Fitting a helical minibinder to an MD-2-related lipid-recognition protein

A tryptophan, the only one in the target's sequence, sits on a strand beside a loop that carries a phenylalanine. Their rings form part of a largely hydrophobic site on an MD-2-related lipid-recognition domain-containing protein from the fabid plants. Facing it is an 83-residue minibinder with three helices. All structures and binding changes here come from computation, not measurement.

Target sequence: MSDKKADYDVEVKGVEIYPDPIARGQPATFSIAATTGKALSGGKLAIDVSYFGWHIHSETHDLCGETTCPVSVGDFVIAHSQVLPGFTLPVSYSLKMKMFDGNKHELTNITFGFDIGFGSSVADS

Starting binder: SGEAKREYIQAIADLADALEAGVPNPRRAYRRAVRRMRRALQRMLREMRGDEERIREYRRRYRRFMRKLRRQFERWLRRAAAQ

The two are predicted to dock like this:
Amino acid sequence: MSDKKADYDVEVKGVEIYPDPIARGQPATFSIAATTGKALSGGKLAIDVSYFGWHIHSETHDLCGETTCPVSVGDFVIAHSQVLPGFTLPVSYSLKMKMFDGNKHELTNITFGFDIGFGSSVADS
Amino acid sequence: SGEAKREYIQAIADLADALEAGVPNPRRAYRRAVRRMRRALQRMLREMRGDEERIREYRRRYRRFMRKLRRQFERWLRRAAAQ
Repeated sequence: MSDKKADYDVEVKGVEIYPDPIARGQPATFSIAATTGKALSGGKLAIDVSYFGWHIHSETHDLCGETTCPVSVGDFVIAHSQVLPGFTLPVSYSLKMKMFDGNKHELTNITFGFDIGFGSSVADS
Repeated sequence: SGEAKREYIQAIADLADALEAGVPNPRRAYRRAVRRMRRALQRMLREMRGDEERIREYRRRYRRFMRKLRRQFERWLRRAAAQ
């Protein structure tokens, strides 16, 4: 899953997702540790989410809204938090993330999974 | 079709809502959801008549999906018992 083409400038080192599992209808935080071989002054993150092999959601974010820009050569972290619309099902999801620089060159392409769990019982008192 | 897919998704959503509402028999709710999902899958497979490769792919997806769903449900049961 982490095979990279020789010309990718960004390498993802790890993905942390919390809470684990994500609770239905609650905020989730995705923390992606990466390294870059070139300085980045801007770009885009393209995110596709699926389950059962069905595409269910896409979004695009400015890179500089998800990390501190400019990004120097070396290590950096992408952090994104949100309530995931349309992700109310308590299933395992597949997330594909592509990263592009300001010239629309693909910097990296990764796939990882996350789980949304069943929520607490109302009788949990 | 889009209808069969929607029914599959609705079965899961109804299960999640039932568990959050605290239904007295969560295992029965789970079994009902599984029956609904299986029925929806069979409808999808009938719509794929003649495309055996796609039918095999959907069956593989269903088996993986159901294993993960069962794991999540059993995790939920354990959390509920531990509280």

The binder's first and third helices make most of the contacts. They surround the target's F52 and W54, cover its L89, P90 and V91 loop, and gather around F118 on another loop. Each variant is built on the working design, the best so far, and compared with it.

What does L41A+F73W do, when the binder's L41 on helix 2 only grazes target F52, and its F73 on helix 3 only grazes F118? Computed binding drops sharply, and no reliable bound arrangement emerges. The bulky tryptophan may crowd the interface, or alanine may loosen the helical bundle.

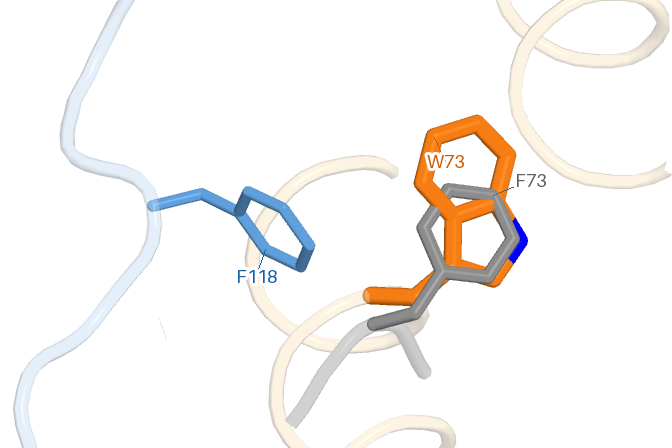
The F73W swap, with the old side chain in gray, the new one in orange and target F118 in blue. Here and below, any dashes link polar atoms that lie close in one sampled model; the text goes by what most predictions agree on, which may be fewer bonds.

How about R61N, replacing a helix 3 arginine that lies against target F52 and hydrogen bonds to its backbone? Predicted binding is essentially unchanged, so arginine stays. Asparagine makes both contacts, suggesting that the positive charge is dispensable.

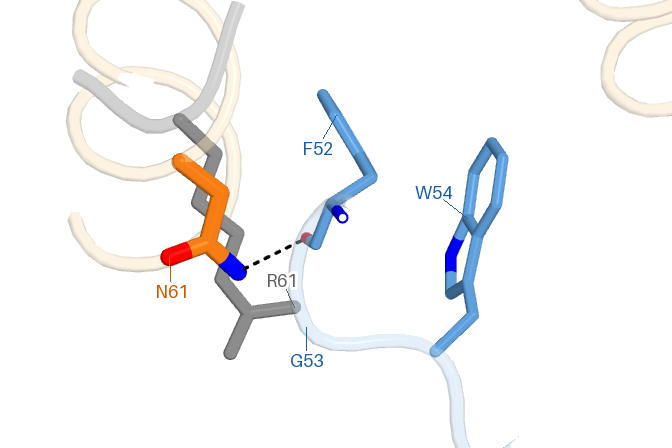
R61N beside target F52, G53 and W54.

What happens when Y8F removes the hydroxyl from a helix 1 ring resting on target F52 and W54? The swap is predicted to stabilize the complex and enters the working design. Phenylalanine keeps both partners, while binder Q72 gains a hydrogen bond to the backbone of target P90. A less polar ring probably suits these aromatic neighbors.

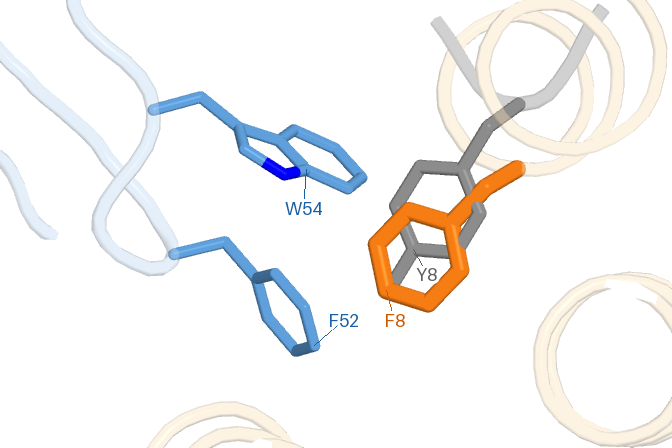
Y8F next to target F52 and W54.

Binder K5 on helix 1 leans on target W54, and Y62 on helix 3 leans on F52, so how does K5I+Y62V fare? Predicted binding is greatly reduced, and the binder cannot be placed with confidence. Short, branched side chains may lack the reach of the originals, though either swap could be responsible.

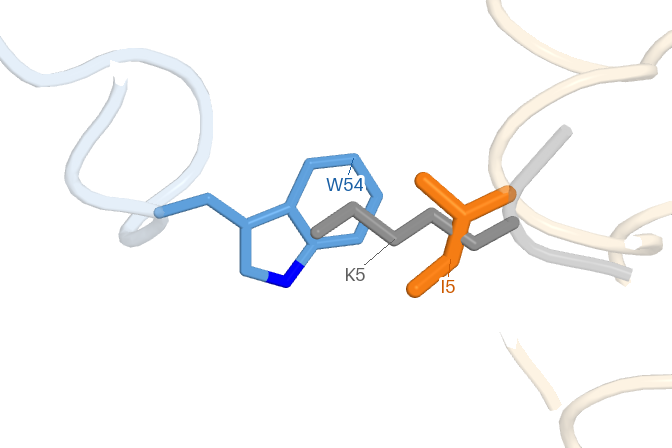
K5I with target W54.

What about Y58D, at a helix 3 tyrosine that touches target F52 and hydrogen bonds to W54? It is predicted to destabilize the complex severely. Aspartate hardly reaches F52 and loses the W54 bond, while binder R61 and Q72 lose their bonds to the target backbone. The tyrosine probably helps seat the whole helix.

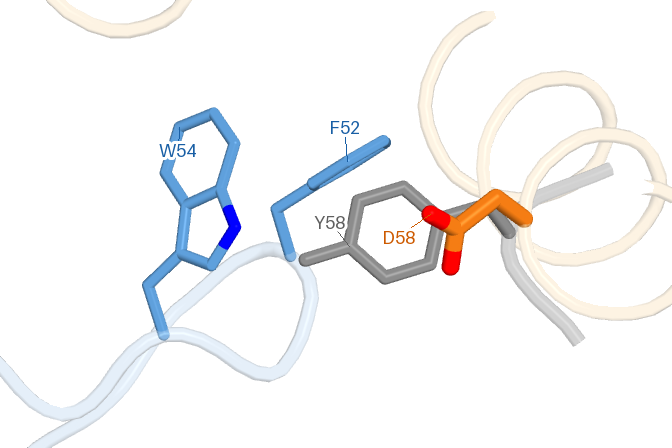
Y58D near target F52 and W54.

What comes of L15M, where helix 1 meets target F118? Computed binding holds level, and leucine remains. Methionine still touches F118. Binder E20 gains a hydrogen bond to the backbone of target G119, but L69 leaves F118 and Q72 loses its P90 bond, so the changes may cancel.

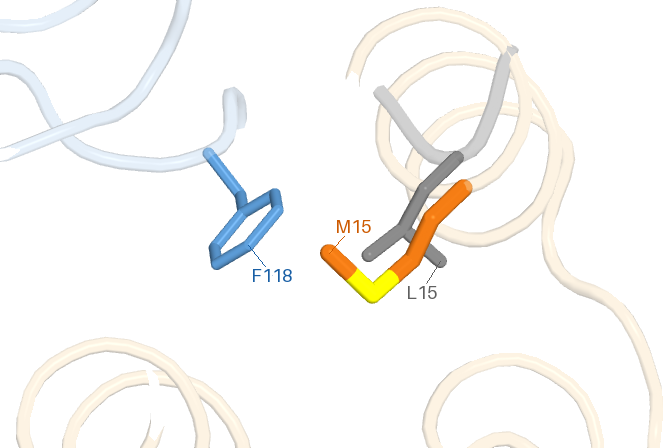
L15M alongside target F118.

How does F65H play out, at a helix 3 ring contacting target Y51, F52 and V91? Predicted binding is about the same, and the swap is not kept. Histidine retains the two aromatic partners and hydrogen bonds to Y51, perhaps compensating for its lost contact with V91.

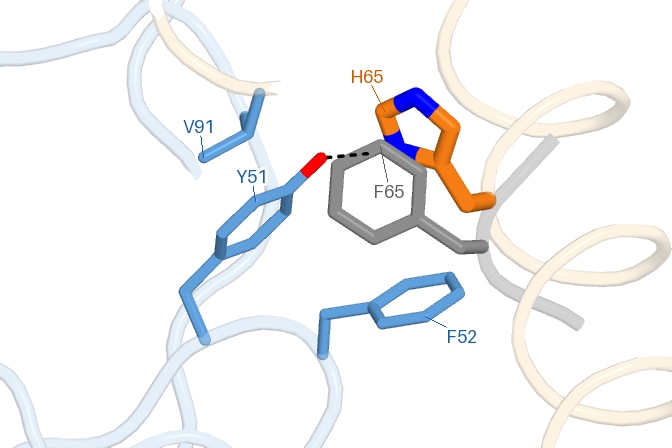
F65H among target Y51, F52 and V91.

What does E20D+L69F do to a binder whose E20 on helix 1 forms a salt bridge with target R24, and whose L69 on helix 3 touches F118? Computed binding goes up, and both swaps carry forward. Aspartate preserves the bridge, F69 spans V91 and F118, and binder F73 settles against F118. Fuller hydrophobic packing is a plausible cause, but neither swap is tested alone.

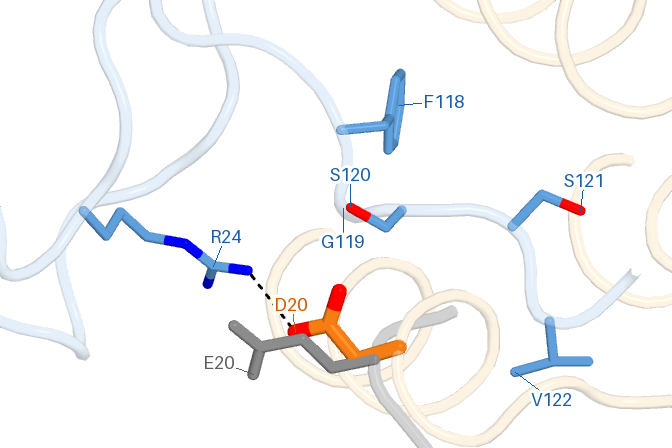
E20D with target R24 and the stretch from F118 to V122.

Where does A13E+F65Y lead, given that A13 on helix 1 just brushes target L89 and F65 now rests on F52 and V91? Predicted binding falls steeply. Glutamate lies against L89, tyrosine contacts Y51 and F52, and binder F8 loses F52. A charge beside leucine may be costly, or the added hydroxyl may disturb the aromatic cluster. Losing V91 seems an insufficient explanation, since histidine at position 65 loses it too.

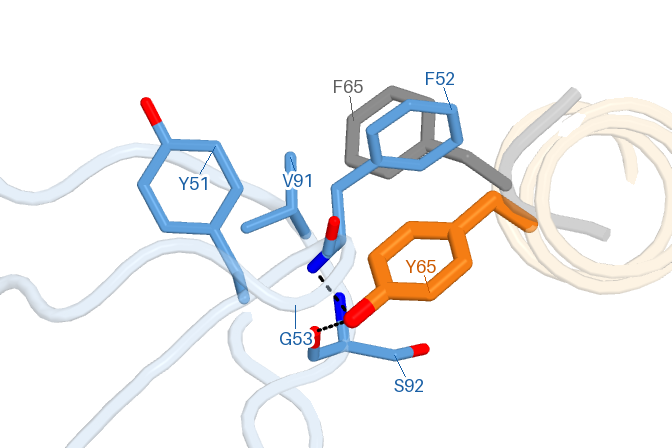
F65Y amid target Y51, F52, G53, V91 and S92.

Binder I12 on helix 1 covers target L89, P90 and V91, while W76 on helix 3 meets F118, so what follows from I12Q+W76Y? Computed binding goes down. Glutamine leaves the loop to hydrogen bond with Y51, and tyrosine stays on F118. The new bond probably cannot repay the hydrophobic coverage lost at one or both positions.

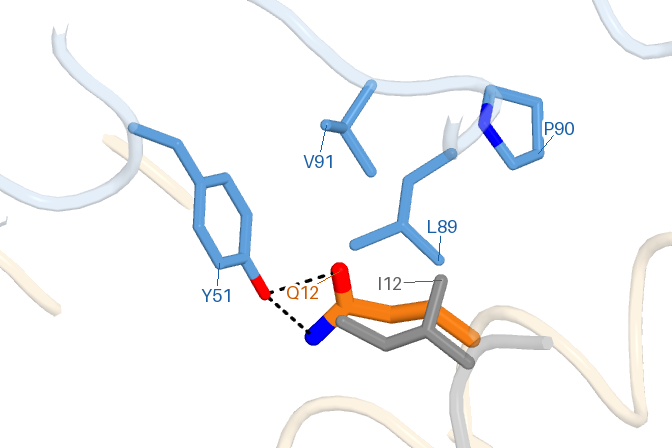
I12Q with target Y51, L89, P90 and V91.

What of L41A+W76E, which alters the leucine skimming target F52 and the tryptophan on F118? The pair is predicted to destabilize the complex. Alanine has no lasting target contact, and glutamate puts a charge by F118. Binder F8 loses F52, and the hydrogen bonds from Y58 and R61 disappear. L41 may brace that region, although its role cannot be separated from that of W76.

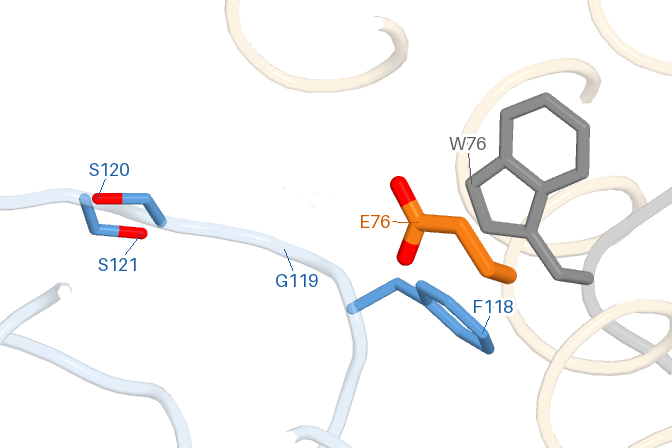
W76E near target F118, G119, S120 and S121.

What is the effect of R31E, a charge reversal at a helix 2 position with no regular target partner? Predicted binding is effectively unchanged, and the working design stands. Glutamate finds no partner either, which likely explains the result.

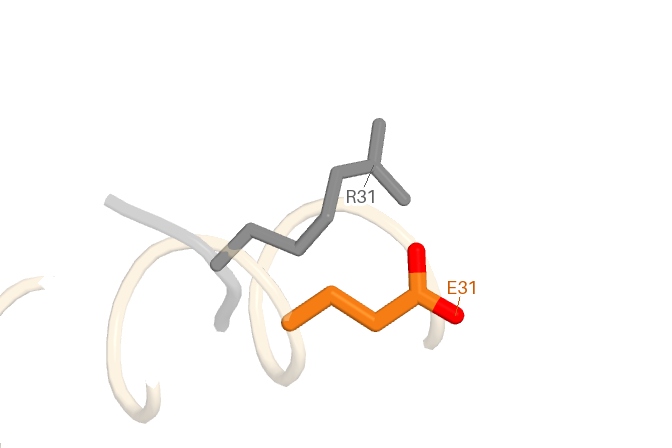
R31E, with no target residue close enough to draw.

And Q83R, at the binder's terminal loop residue, which makes no persistent contact with the target? Computed binding stays about where it is, so glutamine is retained. Arginine also remains unengaged, presumably too peripheral to matter.

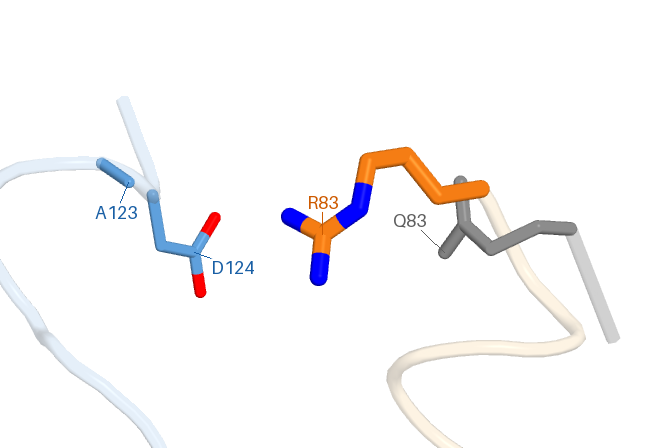
Q83R with target A123 and D124.

How does I12M+W76N compare, replacing the isoleucine over target L89, P90 and V91 and the tryptophan against F118? Predicted binding is reduced. Methionine keeps only L89, and asparagine still touches F118. The cost could come from poorer loop coverage, the loss of a broad ring, or both.

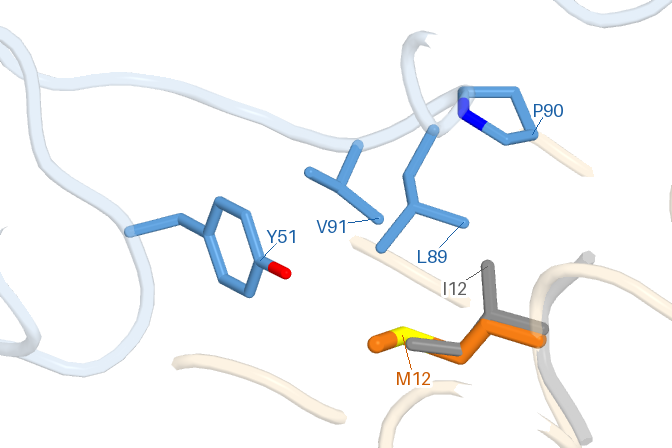
I12M beside target Y51, L89, P90 and V91.

What happens with F8A+A16L on helix 1, where F8 contacts target F52 and W54 and A16 sits against P90? Computed binding plunges, leaving no dependable model of the complex. Removing the ring may open a gap, while leucine may be too large for the space by P90.

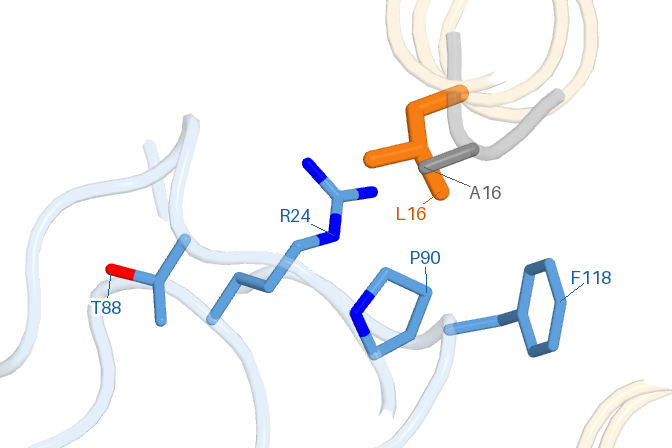
A16L with target R24, T88, P90 and F118.

What does R79K change, at a helix 3 arginine without a consistent target contact? Predicted binding is much the same, and the swap is left behind. Lysine likewise has no steady partner and keeps the charge, so the interface probably sees little difference.

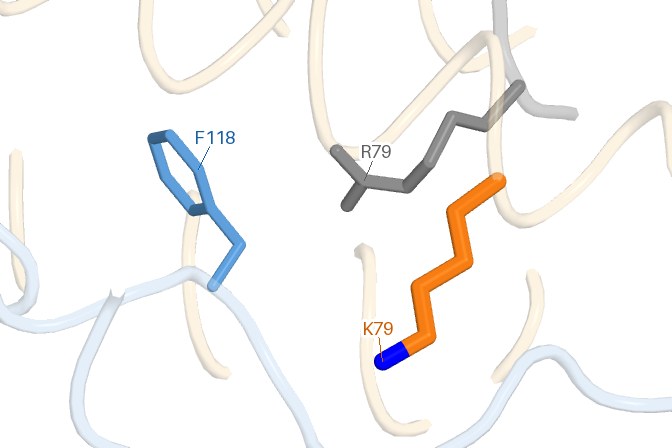
R79K shown with target F118.

How about Q72L, at a helix 3 glutamine lying against target D115 and F118? Predicted binding is improved, and leucine joins the working design. It keeps both contacts and adds V91, plausibly extending the nonpolar surface beside binder F69.

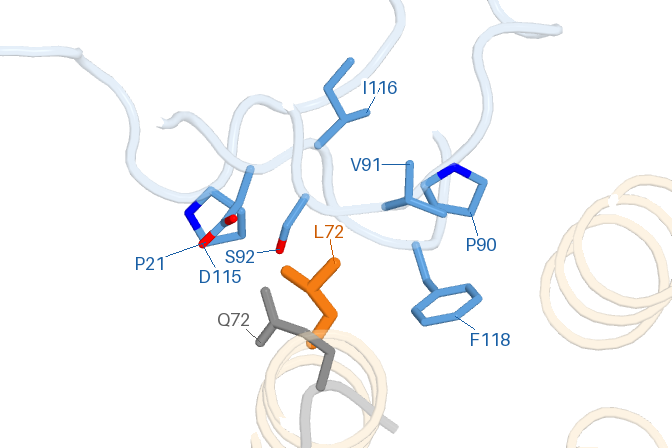
Q72L among target residues including P90, V91, D115 and F118.

The best design overall is Y8F+E20D+L69F+Q72L, with a confidently modelled interface and much better predicted binding than the start.

Final binder: SGEAKREFIQAIADLADALDAGVPNPRRAYRRAVRRMRRALQRMLREMRGDEERIREYRRRYRRFMRKFRRLFERWLRRAAAQ

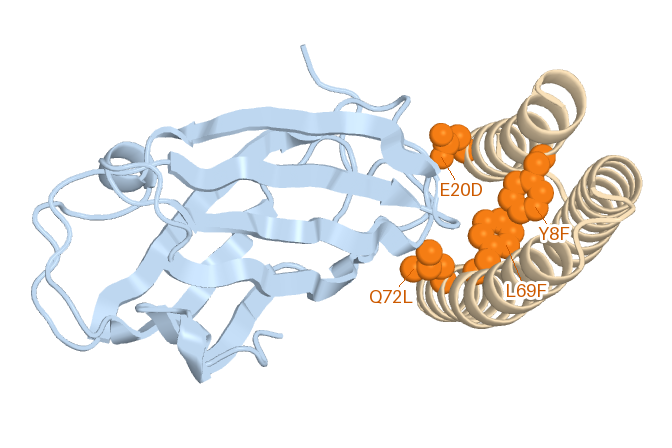
The final complex, with the target in pale blue, the binder in pale orange and the side chains changed from the start as orange spheres.

For this target, the predictions favor close hydrophobic packing across the site. Around target F52 and W54, that means phenylalanine at binder position 8 and tyrosine at 58, supported by K5, I9, M44, Y62 and F65. Position 65 tolerates histidine, and either arginine or asparagine at 61 can bond to the target backbone. Over the target's L89 to V91 loop, the favored design keeps a branched I12 and a small A16. Around target F118 it places L15, L19, F69, L72 and W76, with F69 and L72 also reaching V91.

Salt bridges complete the modelled interface, joining binder D20 to target R24 and binder R75 to the target's own D20. The swaps tried away from the interface make little difference.

The clearest thing to avoid is trading the binder's Y58 for a short, charged residue. With less certainty, because the swaps come in pairs, the predictions also disfavor shrinking binder positions 8, 41, 62 or 76, enlarging 13, 16, 65 or 73, and replacing K5 or I12.